User: The target is a DUF2087 domain-containing protein from Spirochaetota, possibly just one domain of it: MTFMENVENLKTIVNSDGIIIRWPKKKEEKRAVLEYLITKFEKGCKYSELEVNLIIKKWHSFGDHSLLRRELYDAFLMDRSPDCSEYWVHETE

The starting design is an 86-residue minibinder: PSERERQRLIERLKRLAEELVERVRREGGGRVYEYLDKAMDVLVPTVRGYIKAGMISRMDGWNLVMFFQERAEELEREVEARRRLQ

Predicted structure:
């Protein structure tokens, strides 16, 4: 999906301040939201679960950081250690 | 891996996803949501392992997870409909 197509998909889901205001039902919209959200994390950086939650809380307004954290992991955009003590942006190679 | 090998693996993983949902249909009873969550905990690490091994792409894996979720939603609707009739 191109950058412009991602922007079009997000127009009703992300407000002018860049805040995700709802969790969409359509698969393409879910994908666009998660692709946007993962850009708020730095590649090569390790985060605790609390740090992940704080970043997610900053960028959405519907009060469900646990949903979004799980969705990032299930979409293979974010990896985690087996004991869930560390999270990081999935790196392809 | 060749395109043929990738497609065969995707087909096998779709069958695994279907088997997991079918197991929940048989065994879930009144706890379908709990058992679907448990089934996801089997599927996601399995798919992640194949992504790490380079056998399928991240997008392939994400599509497989969505395939499972669609089957799970169908099952949830079936269970909810049956409860309303009883």
């Amino acid at each position: 999906m191109t950058f412009m197509e991602n922007v079009e998909n997000l127009k009703t889901i992300v407000n002018s301040d860049g805040i995700i205001i709802r969790w969409p039902k359509k698969k393409e919209e879910k994908r666009a939201v998660l692709e946007y959200l993962i850009t708020k994390f730095e590649k090569g950086c390790k985060y605790s679960e609390l740090e992940v939650n704080l970043i997610i809380k900053k960028w959405h307004s519907f009060g469900d950081h646990s949903l979004l954290r799980r969705e990032l992991y299930d979409a293979f955009l974010m990896d985690r250690s087996p004991d869930c003590s560390e999270y990081w942006v999935h790196e392809t190679e | 891996p060749s395109e043929r090998e990738r497609q065969r693996l995707i087909e096998r993983l779709k069958r695994l996803a279907e088997e997991l949902v079918e197991r929940v249909r048989r065994e879930g009873g009144g706890r379908v949501y709990e058992y679907l969550d448990k089934a996801m905990d089997v599927l996601v690490p399995t798919v992640r392992g194949y992504i790490k091994a380079g056998m399928i792409s991240r997008m392939d894996g994400w599509n497989l997870v969505m395939f499972f979720q669609e089957r799970a939603e169908e099952l949830e609707r079936e269970v909810e409909a049956r409860r309303r009739l009883q």

Where do they meet?

Advisor: The binder's second helix lies against target Arg70, Tyr73, Phe76 and Asp79. Its third helix also reaches Phe76, along with a target helix bearing Lys27 and Arg31. All structures and binding effects here are computed, not measured. Each round changes binder residues and is compared with the reference, the best design so far.

User: The first round makes Gly28→Ala and Asp37→Arg. What happens?

Advisor: Gly28 sits in a loop with no lasting target contact, while Asp37, in the second helix, forms a salt bridge with target Arg70. Predicted binding is about the same, so the reference stays. Arg37 puts like charges together, suggesting that the bridge matters little.

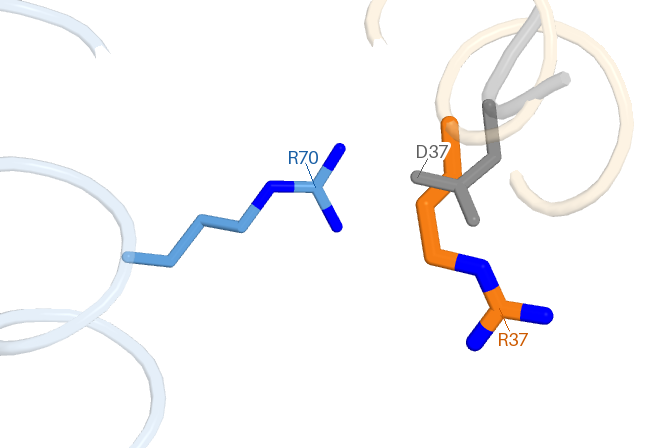
Asp37→Arg near target Arg70, with the old side chain gray, the new one orange and target residues blue. Dashes in these pictures mark polar contacts in a single prediction; the text counts only contacts that most of the models share.

User: What about Met40→Arg and Lys52→Asn, in the second helix?

Advisor: Met40 only grazes target Arg70 and Asp74, and Lys52 has no steady partner. This design is expected to be a far stronger binder and becomes the reference. Arg40 forms salt bridges with target Glu71 and Asp74, which probably outweigh its closeness to positive Arg70. Asn52 makes no contact, though its contribution cannot be separated.

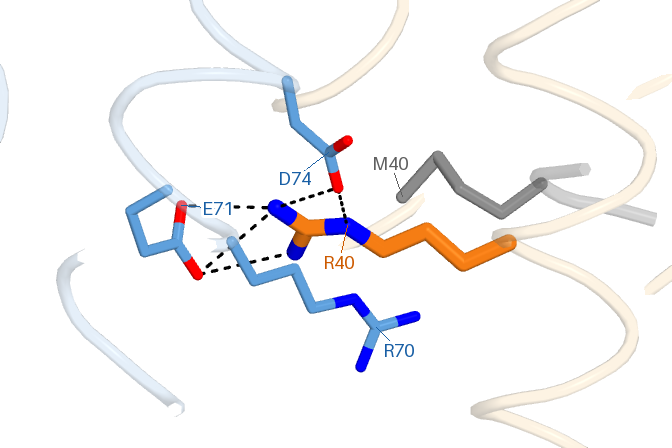
Met40→Arg with target Arg70, Glu71 and Asp74.

User: And Arg40→Trp, Ile51→Leu and Gly61→Arg?

Advisor: Arg40 holds those bridges, Ile51 rests against target Phe76, and Gly61, in the third helix, brushes the same ring. A far weaker binder is expected, with no reliable placement on the target. Tryptophan cannot form salt bridges and Arg61 may crowd Phe76, but any of the changes could be responsible.

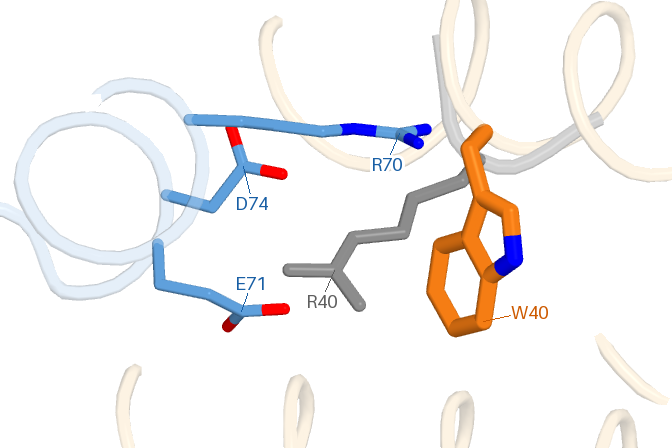
Arg40→Trp, overlaid on the earlier design's pose, with target Arg70, Glu71 and Asp74.

User: How do Val42→Glu, Trp62→Phe and Leu64→Ile fare?

Advisor: Only Trp62, in the third helix, has steady contacts, with target Lys30, Arg31 and Ala75. The variant is expected to be a stronger binder, and all three changes carry forward. Phe62 lies against target Lys27, Arg31 and Ala75, while Glu42 and Ile64 remain uninvolved. The smaller ring may fit better, but it is not tested alone.

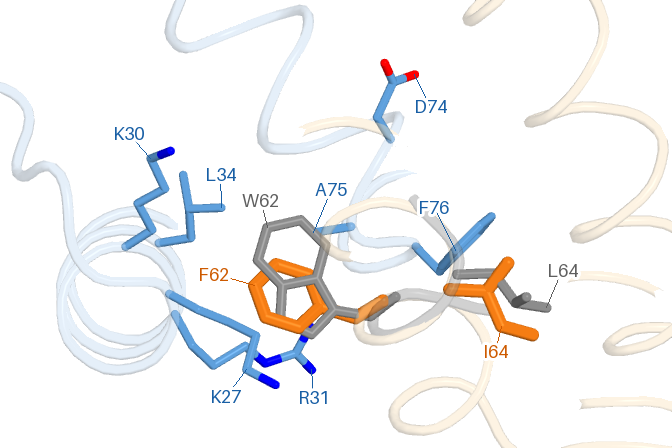
Trp62→Phe and Leu64→Ile, with target residues including Lys27, Arg31 and Ala75.

User: Next come Arg40→Ser and Phe62→Tyr.

Advisor: Arg40 pairs with target Glu71 and Asp74, and Phe62 sits by Lys27, Arg31 and Ala75. The prediction is a far weaker binder with no dependable pose. Serine is short and uncharged, which could explain it, though tyrosine's hydroxyl may also fit poorly.

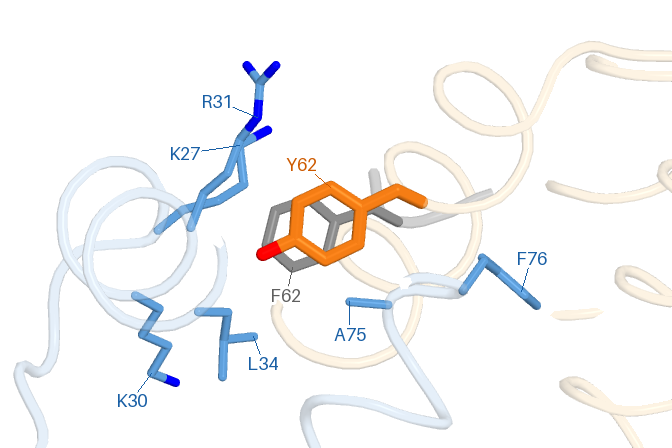
Phe62→Tyr, with target residues including Lys27, Arg31 and Ala75.

User: What of Arg40→Lys with Gly61→Glu?

Advisor: Arg40 bridges the target's acidic pair, and Gly61 skims target Phe76. This too is expected to be a far weaker binder, and its position is uncertain. Lysine keeps the charge but offers fewer hydrogen bonds, while glutamate adds bulk and charge beside the ring. Either could matter.

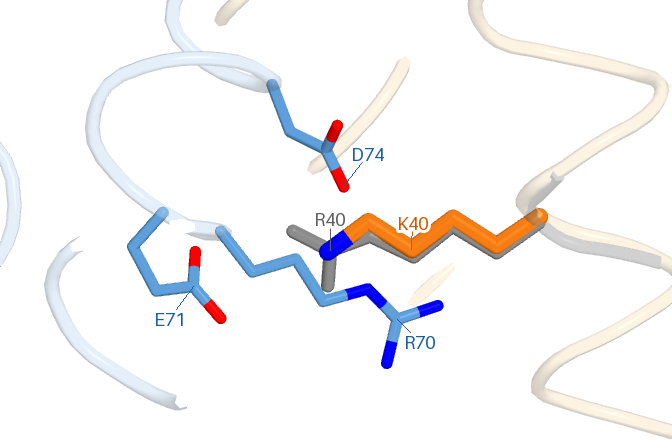
Arg40→Lys, overlaid on the earlier design's pose, with target Arg70, Glu71 and Asp74.

User: And Leu20→Met with Met66→Glu?

Advisor: Leu20, in the first helix, has no steady target contact, and Met66, in the third, leans on target Lys27. Expected binding is essentially unchanged, leaving the reference in place. Glu66 still touches Lys27 and gains a salt bridge with target Lys30, perhaps offset by repulsion from Glu71.

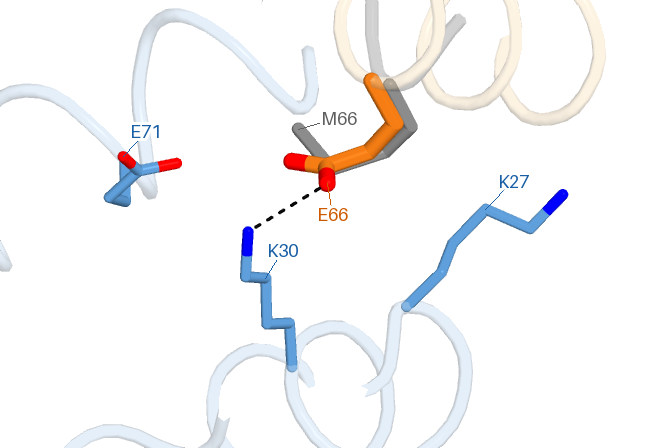
Met66→Glu with target Lys27, Lys30 and Glu71.

User: What do Asp41→Glu, Val44→Ser and Val47→Ile do?

Advisor: All lie in the second helix. Asp41 pairs with target Arg70, both valines touch Phe76, and Val44 also meets Asp74. Together the changes are expected to give a weaker binder. Glu41 loses the bridge, Ile47 stays on Phe76, and Ser44 hydrogen-bonds to Asp74 but leaves the ring. Lost nonpolar contact is one plausible cause.

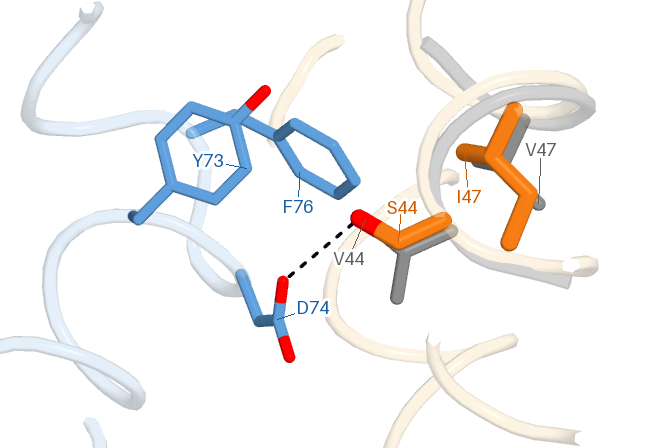
Val44→Ser and Val47→Ile with target Tyr73, Asp74 and Phe76.

User: How about Asp37→Tyr, Asp41→Glu and Met66→Asn?

Advisor: Both aspartates form salt bridges with target Arg70, and Met66 touches target Lys27. The result is expected to be a comparable binder and is not kept. Tyr37 lies along Arg70, retaining a backbone hydrogen bond, Glu41 scarcely reaches it, and Asn66 still meets Lys27. The bridges seem dispensable, or the new packing compensates.

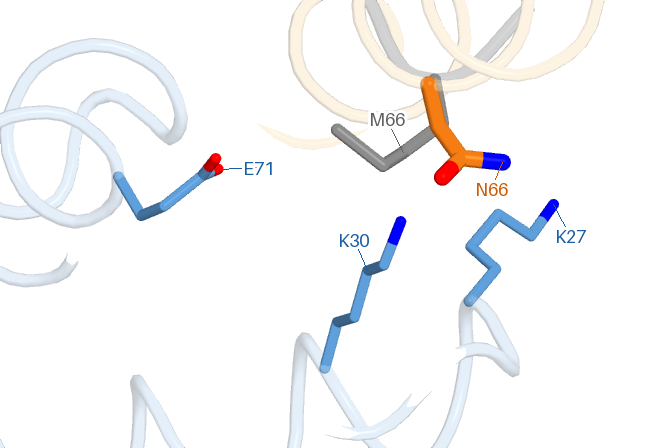
Met66→Asn with target Lys27, Lys30 and Glu71.

User: And Asp37→Arg alone?

Advisor: Asp37 has a salt bridge and a backbone hydrogen bond with target Arg70. Predicted binding is level with the reference, which stays. Both interactions give way to neighboring positive charges, so this position appears tolerant.

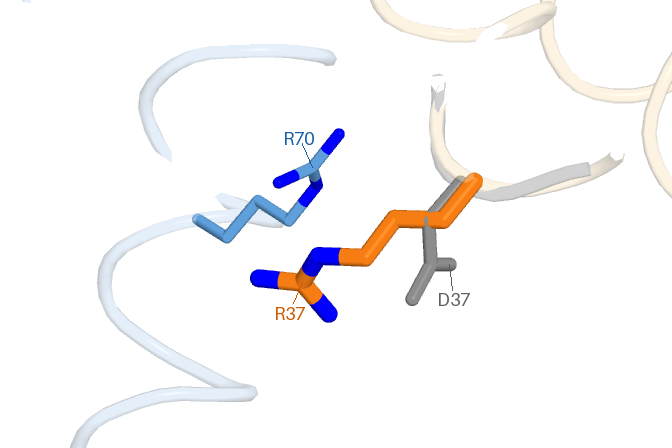
Asp37→Arg beside target Arg70.

User: What about Arg40→Tyr alone?

Advisor: Arg40 lies against target Asp74 and pairs with both it and Glu71. A far weaker binder is expected, with no trustworthy pose. This change isolates position 40, and the likely reason is that a bulky neutral ring cannot replace a flexible positive side chain at an acidic patch.

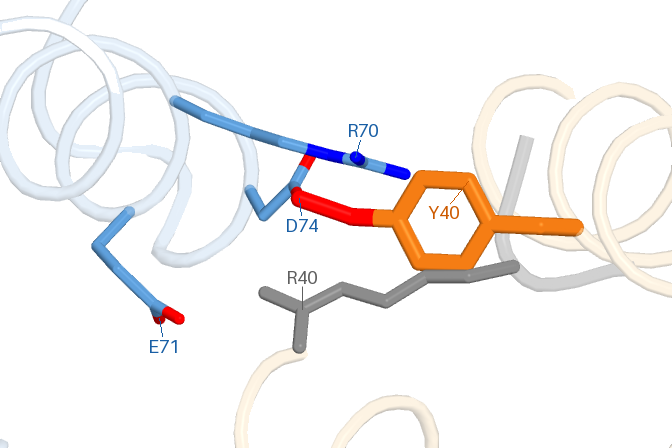
Arg40→Tyr with target Arg70, Glu71 and Asp74.

User: What follows from Pro45→Ser?

Advisor: Pro45 sits in the second helix without a steady target contact. The variant is expected to be a stronger binder and takes over as the reference. Ser45 has no partner either, and binder Asp41 comes near the like charge of target Asp74, so contacts do not explain the gain. Removing proline may let the helix form more regularly.

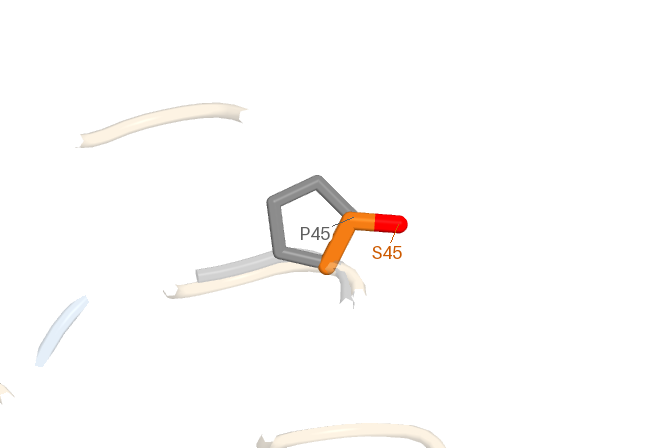
Pro45→Ser, with no target residue close enough to draw.

User: And Val65→His?

Advisor: Val65, in the third helix, rests on target Phe76. With histidine, the design is expected to be a far weaker binder. His65 hydrogen-bonds to target Glu71 and touches Asp74 but leaves Phe76, while binder Arg40 stops packing against Asp74. The polar bond apparently cannot repay those losses.

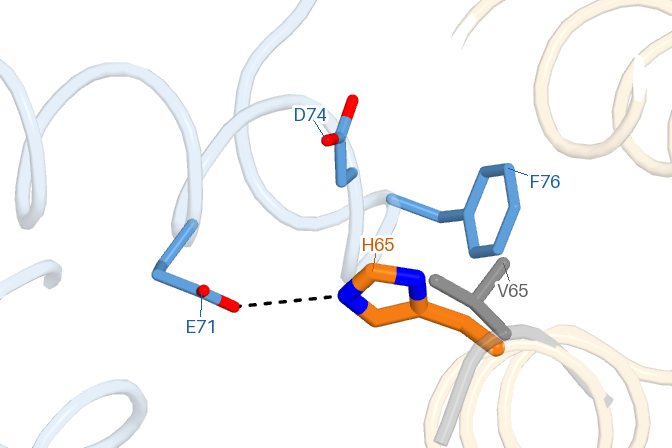
Val65→His with target Glu71, Asp74 and Phe76.

User: How do Arg40→Lys and Arg58→Gln compare?

Advisor: Arg40 bridges target Glu71 and Asp74. Arg58, in the third helix, touches target Phe76 and His90 and hydrogen-bonds to the Phe76 backbone. Here a weaker binder is expected. Lys40 keeps the bridges, and Gln58 keeps the hydrogen bond and His90 contact but no longer packs against Phe76. That loss, or a poorer grip by lysine, may be the cause.

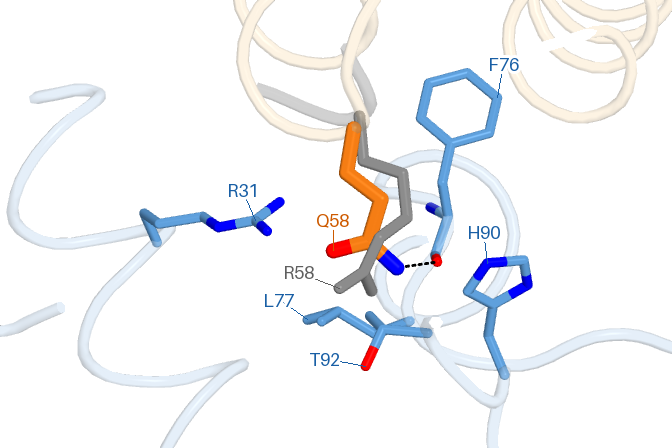
Arg58→Gln, with target residues including Arg31, Phe76 and His90.

User: What about Val44→Lys?

Advisor: Val44 nestles against target Asp74 and Phe76. The variant is expected to be a far weaker binder and cannot be placed reliably. Despite the nearby acid, a long charged side chain probably does not fit this close-packed spot.

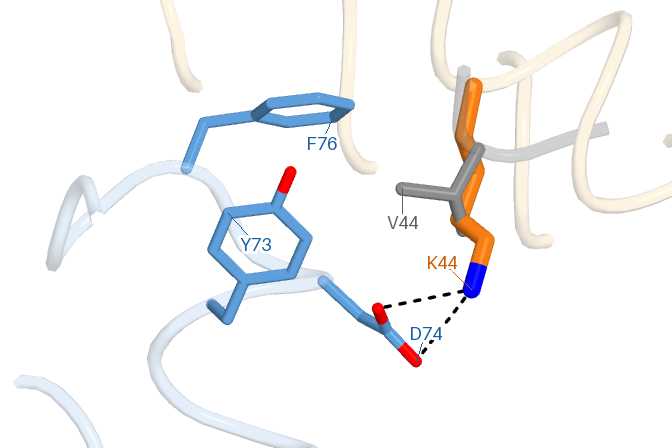
Val44→Lys with target Tyr73, Asp74 and Phe76.

User: Then Arg48→Val, Asn63→Asp and Val65→Ile?

Advisor: Arg48, in the second helix, hydrogen-bonds to the side chain and backbone of target Tyr73, touches Tyr73 and Phe76, and pairs with Asp79. Asn63 hydrogen-bonds to target Lys27, and Val65 meets Phe76. The predictions point to a far weaker binder. Asp63 gains a salt bridge with Lys27 and Ile65 stays on the ring, but Val48 retains only Phe76, making Arg48's lost network the main suspect.

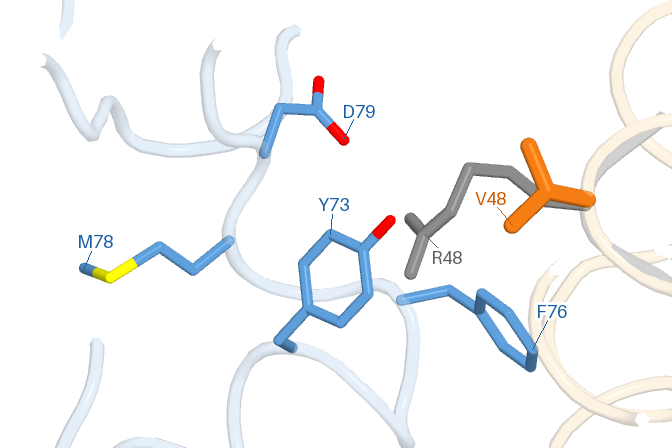
Arg48→Val with target Tyr73, Phe76, Met78 and Asp79.

User: And Arg40→Lys, Val44→Met and Met59→Glu?

Advisor: Arg40 bridges target Glu71 and Asp74, Val44 touches Asp74 and Phe76, and Met59, in the third helix, lies on target Arg31. This combination is expected to be a far weaker binder. Lys40 bridges only Asp74, and Glu59 hardly meets Arg31. Met44 adds contact with Tyr73, but binder Arg48 loses a hydrogen bond there, possibly through crowding.

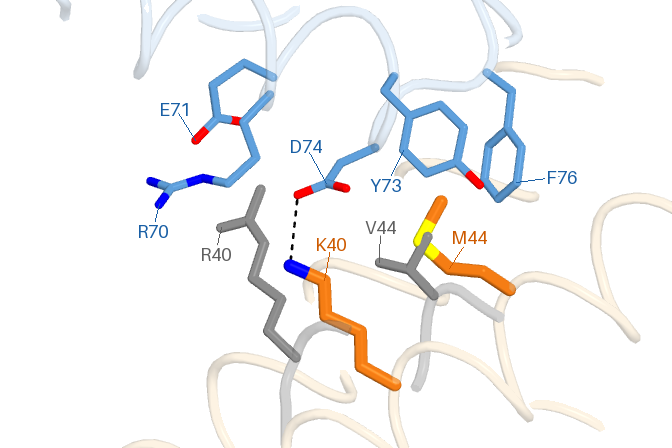
Val44→Met and Arg40→Lys with target Arg70, Glu71, Tyr73, Asp74 and Phe76.

User: What do Asp37→Glu, Asn63→Leu and Val65→Arg give?

Advisor: Asp37 grips target Arg70, Asn63 hydrogen-bonds to Lys27, and Val65 contacts Phe76. A weaker binder is expected. Glu37 keeps only the salt bridge, and Leu63 touches Lys27 without bonding. Arg65 pairs with target Glu71 but, like histidine, abandons Phe76, which may contribute.

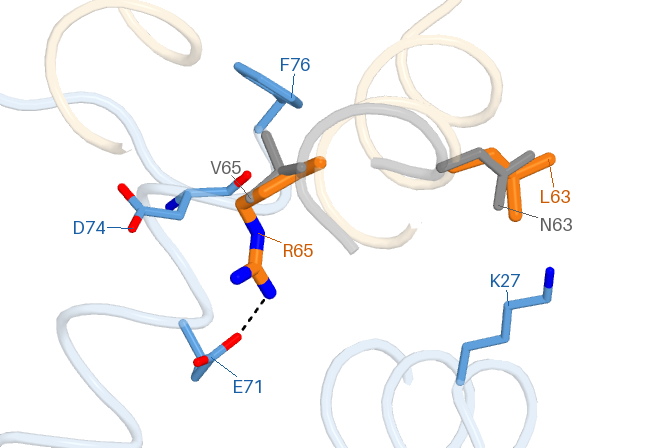
Val65→Arg and Asn63→Leu with target Lys27, Glu71, Asp74 and Phe76.

User: How about Gly61→Leu, Phe62→Pro and Val65→Ile?

Advisor: Gly61 and Val65 face target Phe76, and Phe62 meets Lys27, Arg31 and Ala75. The design is expected to be a far weaker binder, without a credible pose. Proline removes the aromatic ring and may distort the third helix, while Leu61 may crowd Phe76. Their effects cannot be separated.

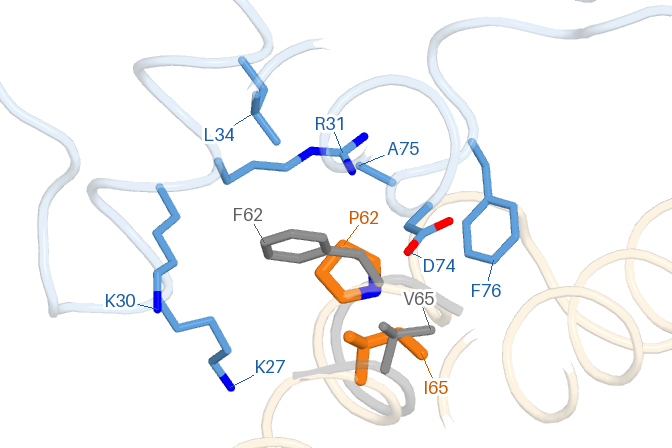
Phe62→Pro and Val65→Ile, overlaid on the earlier design's pose, with target residues including Lys27, Arg31, Ala75 and Phe76.

User: Which design is best overall?

Advisor: The reference from round twelve is expected to be a far stronger binder than the start, and its interface is confidently predicted. It carries Met40→Arg, Val42→Glu, Pro45→Ser, Lys52→Asn, Trp62→Phe and Leu64→Ile.

Its sequence is: PSERERQRLIERLKRLAEELVERVRREGGGRVYEYLDKARDELVSTVRGYINAGMISRMDGFNIVMFFQERAEELEREVEARRRLQ

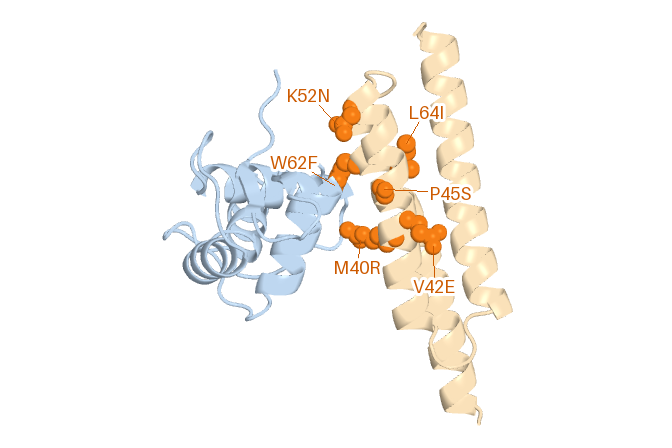
The final complex, with the target pale blue, the binder pale orange and side chains that differ from the start as orange spheres.

User: What does this target want from a binder?

Advisor: The predictions favor arginine at binder position 40, facing target Glu71 and Asp74, and nonpolar cover for target Phe76 from binder Val44, Val47, Ile51 and Val65. They also support keeping Arg48 against target Tyr73 and Asp79, Arg58 by Phe76, and Phe62 by Lys27, Arg31 and Ala75, though these are only changed in combinations. Serine is preferred to proline at 45, while positions 37 and 66 appear tolerant.

They disfavor aromatic rings at 40, polar or charged side chains at 44 and 65 and, less certainly, anything larger than glycine at 61. No variant that trades contact with Phe76 for a new hydrogen bond or salt bridge is predicted to come out ahead.